Client: Here is the target, a ClpX-type ZB domain-containing protein: MASKRYSGICSGCGKKSDKLTPYLGMLLCEECLKEVEELGIKLAKAIGKVFGVEEERAVEIYRESVKEVTKLYEKYIVDEKKDVG

And here is the starting nanobody: QVQLQESGGGLVQAGGSLRLSCTVSGRTLSSDILGWFRQAAGKGREFVAAMEWSGRETYHTDSVKGRFTISKDSAKNTMYLQMNSLKPEDTAVYYCAHFSFARIFAGLGGGFNWGQGTQVTVSS

Where does it sit?

Consultant: Mainly against the target's helices. Numbering each chain sequentially, binder CDR3 covers a hydrophobic stretch including target L24, L43, I47 and Y62. Framework and loop residues surround target F51, CDR2 meets R57, and CDR1 lies by the polar E64, S65 and E68. Every structure and binding verdict here comes from computation, not measurement. Each round is compared with the template, the best design so far.

Client: Does R27L+L29M+I33L bind less well than the starting template?

Consultant: No, it is predicted to bind about as well, so the template stays. In CDR1, positions 27 and 29 lose target L72, while L33 keeps target F51 and trades I61 for V53. These changes may offset one another or simply matter little.

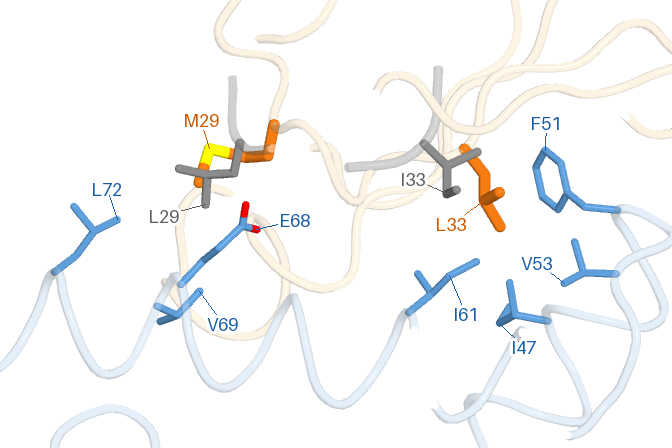
Binder I33L and L29M near target F51, V53, I61 and L72, with old side chains gray, new ones orange and target residues blue. Throughout, dashed lines are the polar contacts of just the one model drawn; the text counts only contacts that most of the models share.

Client: I'm curious whether S30H+A106F+L108M leaves the target bound more firmly.

Consultant: No, just as firmly in the model, and it is not kept. In CDR3, F106 adds target Y23, M26 and V36, and M108 adds L24. But H30 loses serine's side-chain hydrogen bond to target E68, and binder F105 loses Y62. Wider hydrophobic coverage brings no net gain here.

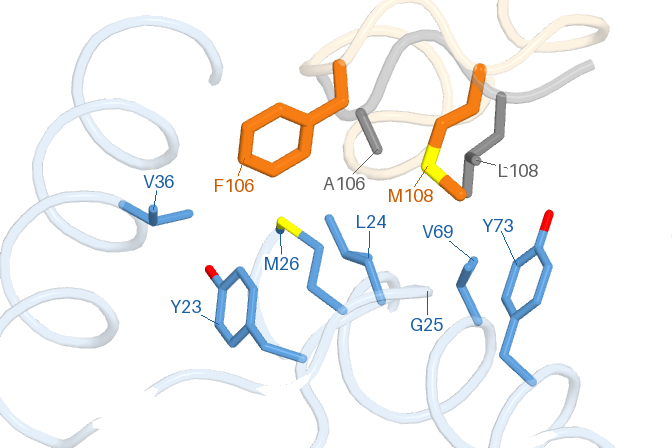
Binder L108M and A106F near target Y23, L24, M26, V36 and Y73.

Client: With S30T+I104S+F105H, would the binder hold on more firmly?

Consultant: No, less firmly, by prediction, and there is no reliable pose to inspect. The template's F105 lies among target L24, V36, L39, L43 and Y62, while its I104 grazes I47. Polar replacements plausibly suit that oily surface poorly, though S30T, beside target E68, could contribute.

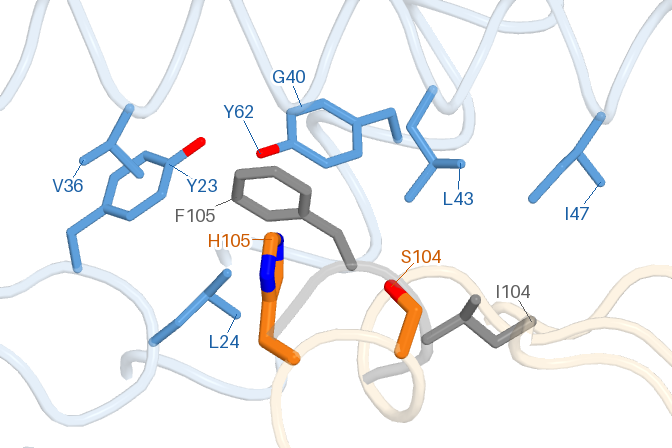
Binder F105H and I104S near target L24, V36, L43, I47 and Y62.

Client: Would R56A+F101R be a gain or a loss for binding?

Consultant: A large predicted loss, with no trustworthy placement. R56A removes a positive CDR2 charge close to target R57, which sounds helpful. But F101R puts a charge where a CDR3 ring nestles among target A44, I47, I61 and Y62. Burying a charge is costly, so I suspect that mutation more.

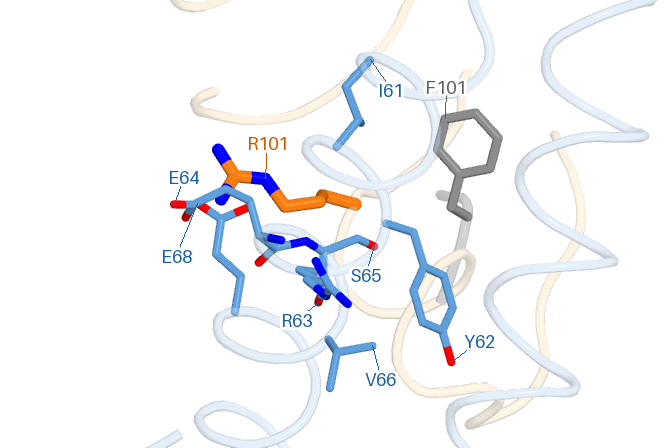
Binder F101R, laid onto the earlier design's pose, near target I61, Y62 and S65.

Client: After A106V+L108P, does the binder bind more or less avidly?

Consultant: More avidly, the prediction says, and this becomes the template. V106 keeps target L24 and picks up Y73, which position 108 gives up on becoming proline. Binder F112 also gains target F51, though F105 loses V36. Proline restricts the backbone and may favor a useful CDR3 shape, but neither mutation can be credited alone.

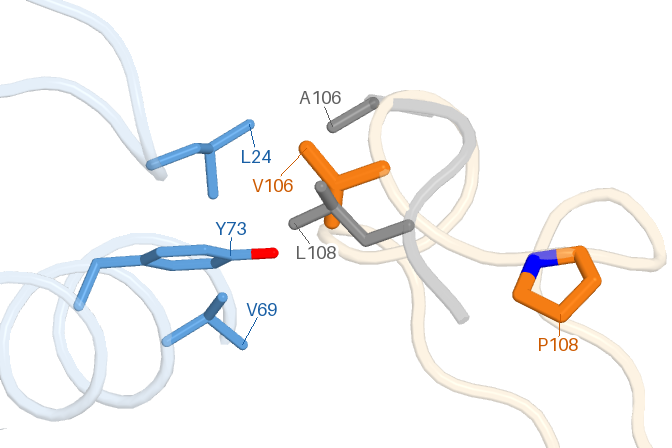
Binder A106V and L108P near target L24, V69 and Y73.

Client: Would S31T+F105L be worth keeping?

Consultant: No, predicted binding declines. Leucine at 105 retains target L39 and G40 but loses L24, L43 and Y62, suggesting it cannot cover what the ring does. T31 hydrogen-bonds to target S65 in place of E68, so CDR1 changes too.

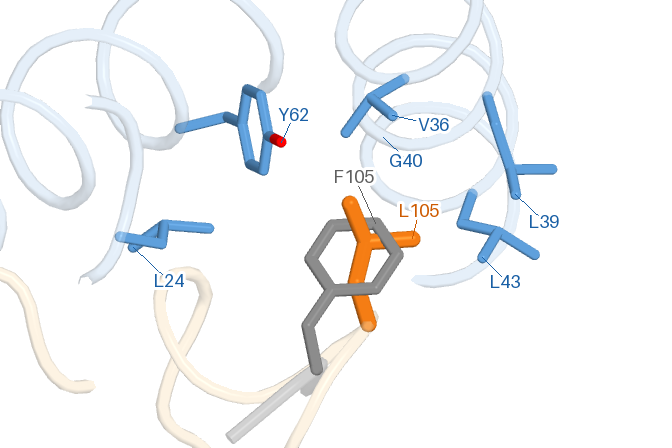
Binder F105L near target L24, L39, G40, L43 and Y62.

Client: Does L29N+F101W bind less well than the template?

Consultant: Yes, far less well in the model. N29 gives up leucine's contacts with target E68 and L72, and neighboring CDR1 contacts go too. W101 keeps most of phenylalanine's partners and adds target S65. Its larger ring may fit awkwardly, but the contacts don't settle which mutation is responsible.

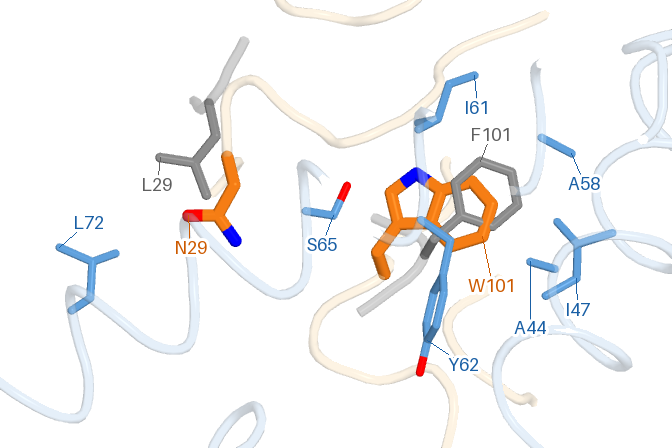
Binder F101W and L29N near target A44, I47, I61, Y62 and L72.

Client: Does L29E+S30A+F101I leave the target bound more firmly?

Consultant: No, predicted binding is much weaker, and the pose is uncertain. E29 brings a negative charge toward target E68, A30 removes a hydroxyl that bonds to it, and I101 replaces a flat ring with a branched chain beside target I61 and Y62. Any of these could hurt.

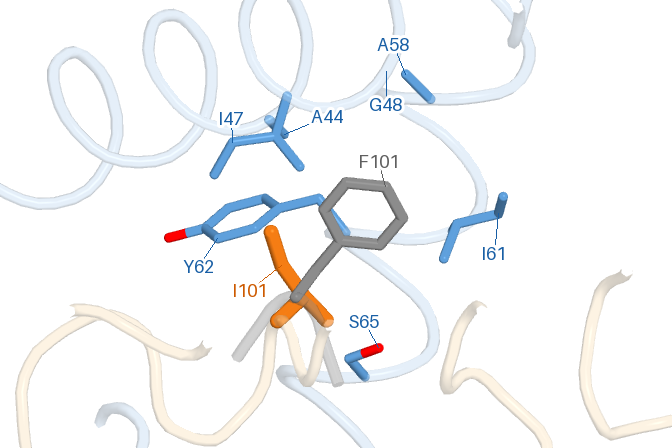
Binder F101I near target A44, I47, I61 and Y62.

Client: With S31T+I33L+F112I, would the binder hold on more firmly?

Consultant: Yes, more firmly as modelled, and this is the new template. T31 adds target I61 and hydrogen-bonds to S65 instead of E68. L33 trades target I61 for V53, and I112 in CDR3 keeps F51. Binder A97 now meets target F51, and binder F47 and Y59 reach G52. A snugger fit there may outweigh CDR1's lost contacts with target E68 and L72. S31T and I33L each appeared earlier without a gain, so the credit stays with the combination.

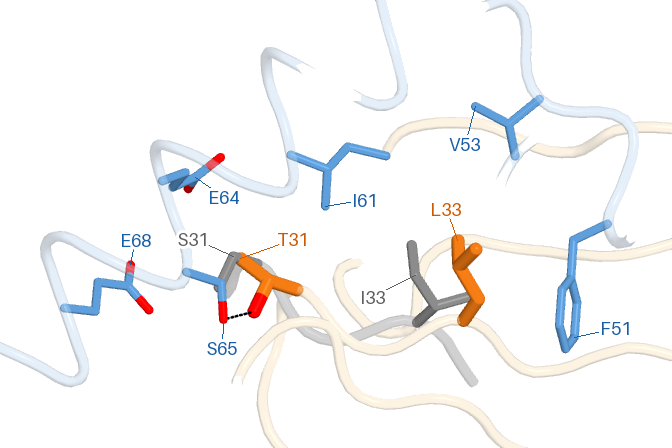
Binder S31T and I33L near target F51, V53, I61, S65 and E68.

Client: Would S30N+F99V be a gain or a loss?

Consultant: A predicted loss. V99 in CDR3 still touches target I47 and F51, and N30 gains a backbone hydrogen bond to target E68. Meanwhile binder T31 loses target I61 and F105 loses L24. The binder may sit slightly differently, but the cause is unclear.

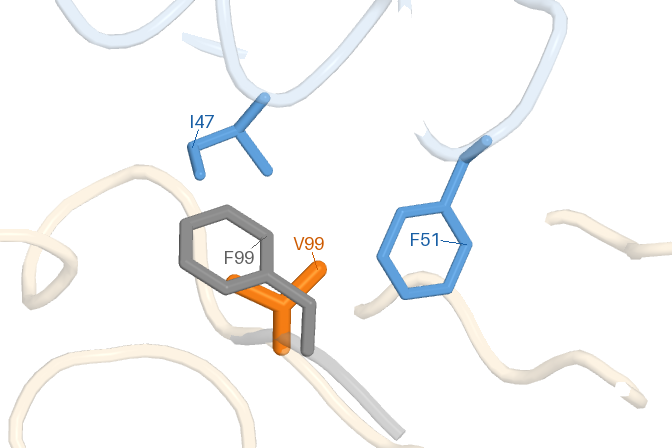
Binder F99V near target I47 and F51.

Client: After L29Y+G35S+I104N, is binding more or less avid?

Consultant: Much less avid, by prediction, with no dependable pose. In this template, I104 rests against target L43, A44 and Y62, where a polar amide is probably unwelcome. Binder L29 only brushes target S65 and V69, and G35 brushes F51, so larger side chains could also crowd those spots.

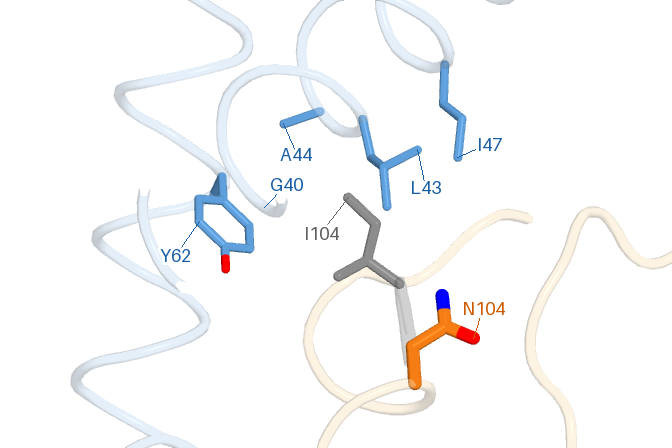
Binder I104N, laid onto the earlier design's pose, near target L43, A44, I47 and Y62.

Client: Would G35D+F99Y be worth adopting?

Consultant: No, computed binding falls sharply. Y99 keeps target I47 and F51, while D35, in CDR1, now presses against F51, and binder L33 loses target V53. A carboxylate against that hydrophobic ring is a likely cost, though tyrosine's added hydroxyl may be one too.

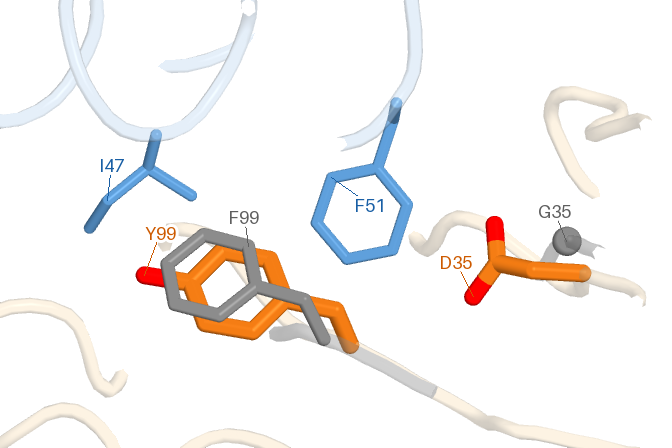
Binder F99Y and G35D near target I47 and F51.

Client: Does S30D+F99N bind less well than the template?

Consultant: No, about as well in the prediction, and the template stands. D30 has no lasting contact, where serine only skimmed target E68. N99 still meets target I47 and F51, and binder F101, I104 and I112 all gain I47, perhaps compensating. So position 99 need not be aromatic, and ring loss alone cannot explain the F99V round.

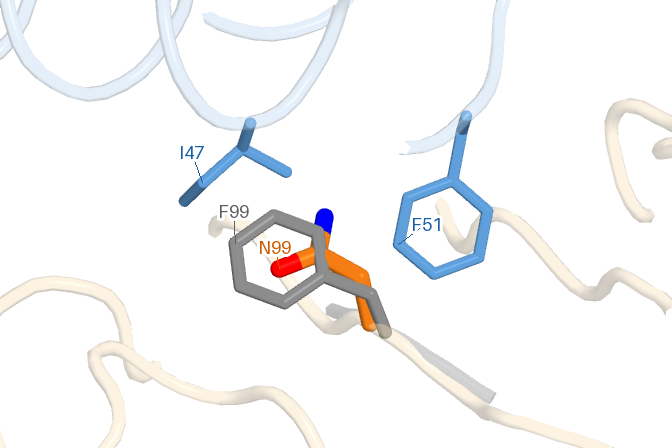
Binder F99N near target I47 and F51.

Client: I'd like to know whether A97P+F105L leaves the target bound more firmly.

Consultant: No, far less firmly in the model. P97 keeps alanine's contact with target F51, though proline may strain the base of CDR3. L105 holds only target L39, losing L24, M26, V36, G40 and L43. This echoes the earlier F105L round and suggests the broad ring matters.

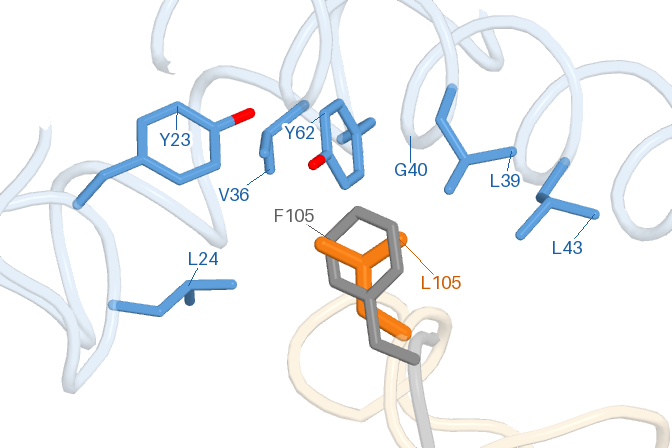
Binder F105L near target L24, V36, L39, G40 and L43.

Client: With L33Y+E52Q+A97E, would the binder hold on more firmly?

Consultant: No, the predicted hold is far weaker, with no convincing placement. Q52 lacks the charge behind CDR2's salt bridge to target R57. Y33 adds bulk by target F51 and V53, and E97 brings a charge toward F51. All are plausible costs, and I cannot separate them.

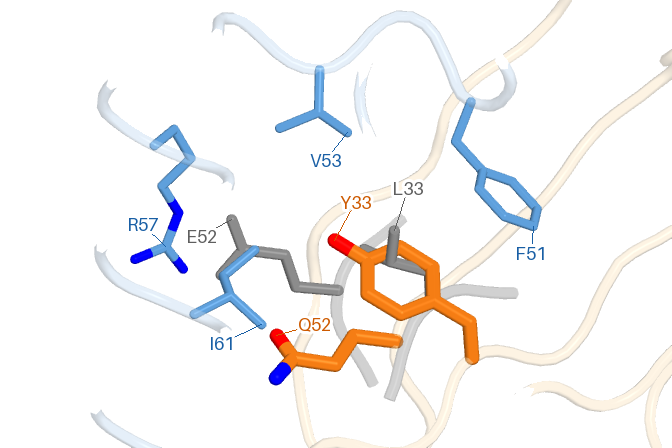
Binder L33Y and E52Q near target F51, V53, R57 and I61.

Client: Would S30A+G35L+F101V be a gain or a loss?

Consultant: A large predicted loss, again without a reliable pose. V101 is probably too small to span target A44, I61 and Y62 as phenylalanine does, and L35 may crowd target F51. Binder S30 has little contact to lose, making S30A the weakest suspect.

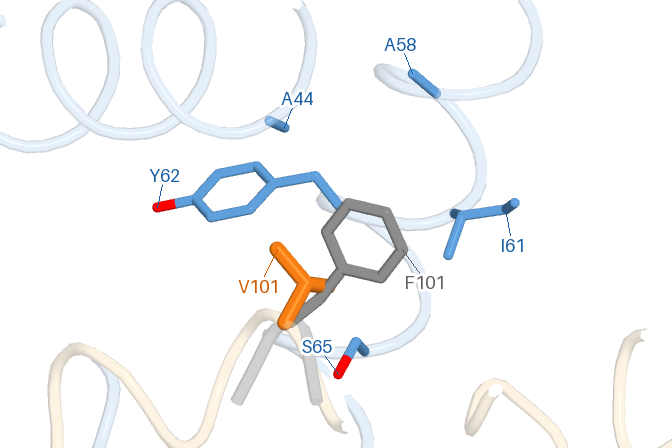
Binder F101V near target A44, I61 and Y62.

Client: After L29I+A50T, does the binder bind more or less avidly?

Consultant: Apparently neither; modelled binding looks unchanged, so the template stays. I29 grazes target S65 and V69 just as leucine does. T50 in CDR2 keeps its contact with target F51 and adds a hydrogen bond to that residue's backbone, which may merely repay the cost of taking a hydroxyl out of water.

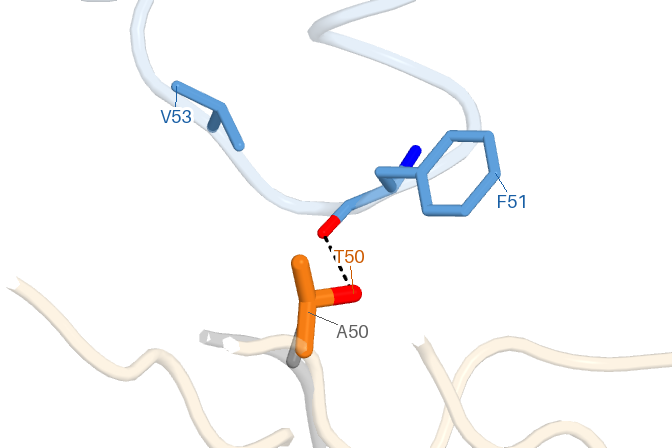
Binder A50T near target F51 and V53.

Client: Would T31S+E52D+A102G be worth keeping?

Consultant: No, predicted binding drops steeply, even though S31 restores hydrogen bonds to target E68. The shorter D52 loses the salt bridge to target R57 and sits near the like-charged E64. G102 keeps its backbone bond to target S65 but loses V69, and may loosen CDR3. The regained bonds evidently don't make up for the other changes.

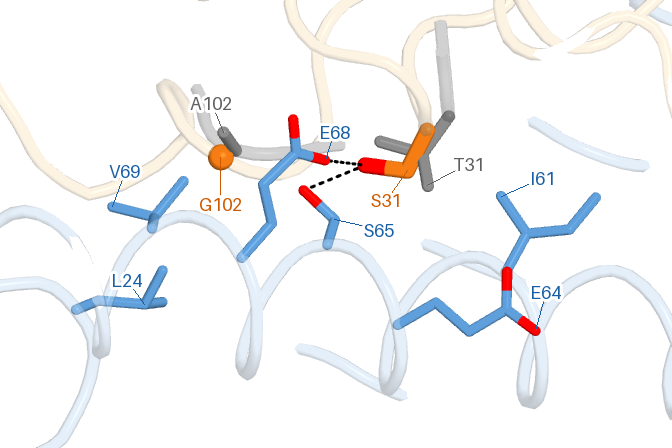
Binder T31S and A102G near target I61, S65, E68 and V69.

Client: Which design comes out best overall?

Consultant: The one carrying S31T+I33L+A106V+L108P+F112I. It is predicted to bind far better than the start, with moderate confidence in its interface: QVQLQESGGGLVQAGGSLRLSCTVSGRTLSTDLLGWFRQAAGKGREFVAAMEWSGRETYHTDSVKGRFTISKDSAKNTMYLQMNSLKPEDTAVYYCAHFSFARIFVGPGGGINWGQGTQVTVSS

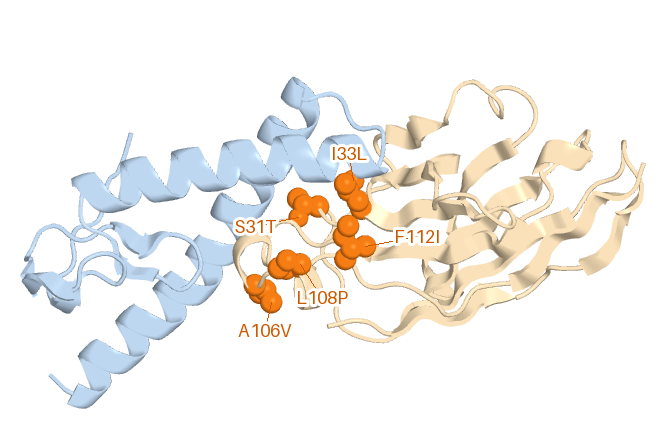
The whole final complex, with the target pale blue, the binder pale orange and side chains that differ from the start as orange spheres.

Client: So what does this target want from a binder?

Consultant: The predictions favor hydrophobic side chains that fit closely, though with mutations always grouped, each preference is an inference. In CDR3, they favor F101 against target A44, I61 and Y62, I104 against L43 and A44, and F105 across the patch from L24 to L43. Every variant replacing one of these fares worse. The V106 and P108 pair helps, possibly through loop shape.

Around target F51, they favor a nonpolar lining of binder L33, F37, F47, A97 and I112, with glycine left at 35. The favored polar links are binder E52 to target R57, and binder T31 and the A102 backbone to target S65. Binder positions 29, 30, 50 and 99 tolerate some substitutions.

They argue against charge or extra bulk beside target F51, polar residues at binder 104 and 105, resizing the ring at 101, and shortening or neutralizing E52. Extra hydrogen bonds to target E68 are no substitute for that hydrophobic fit.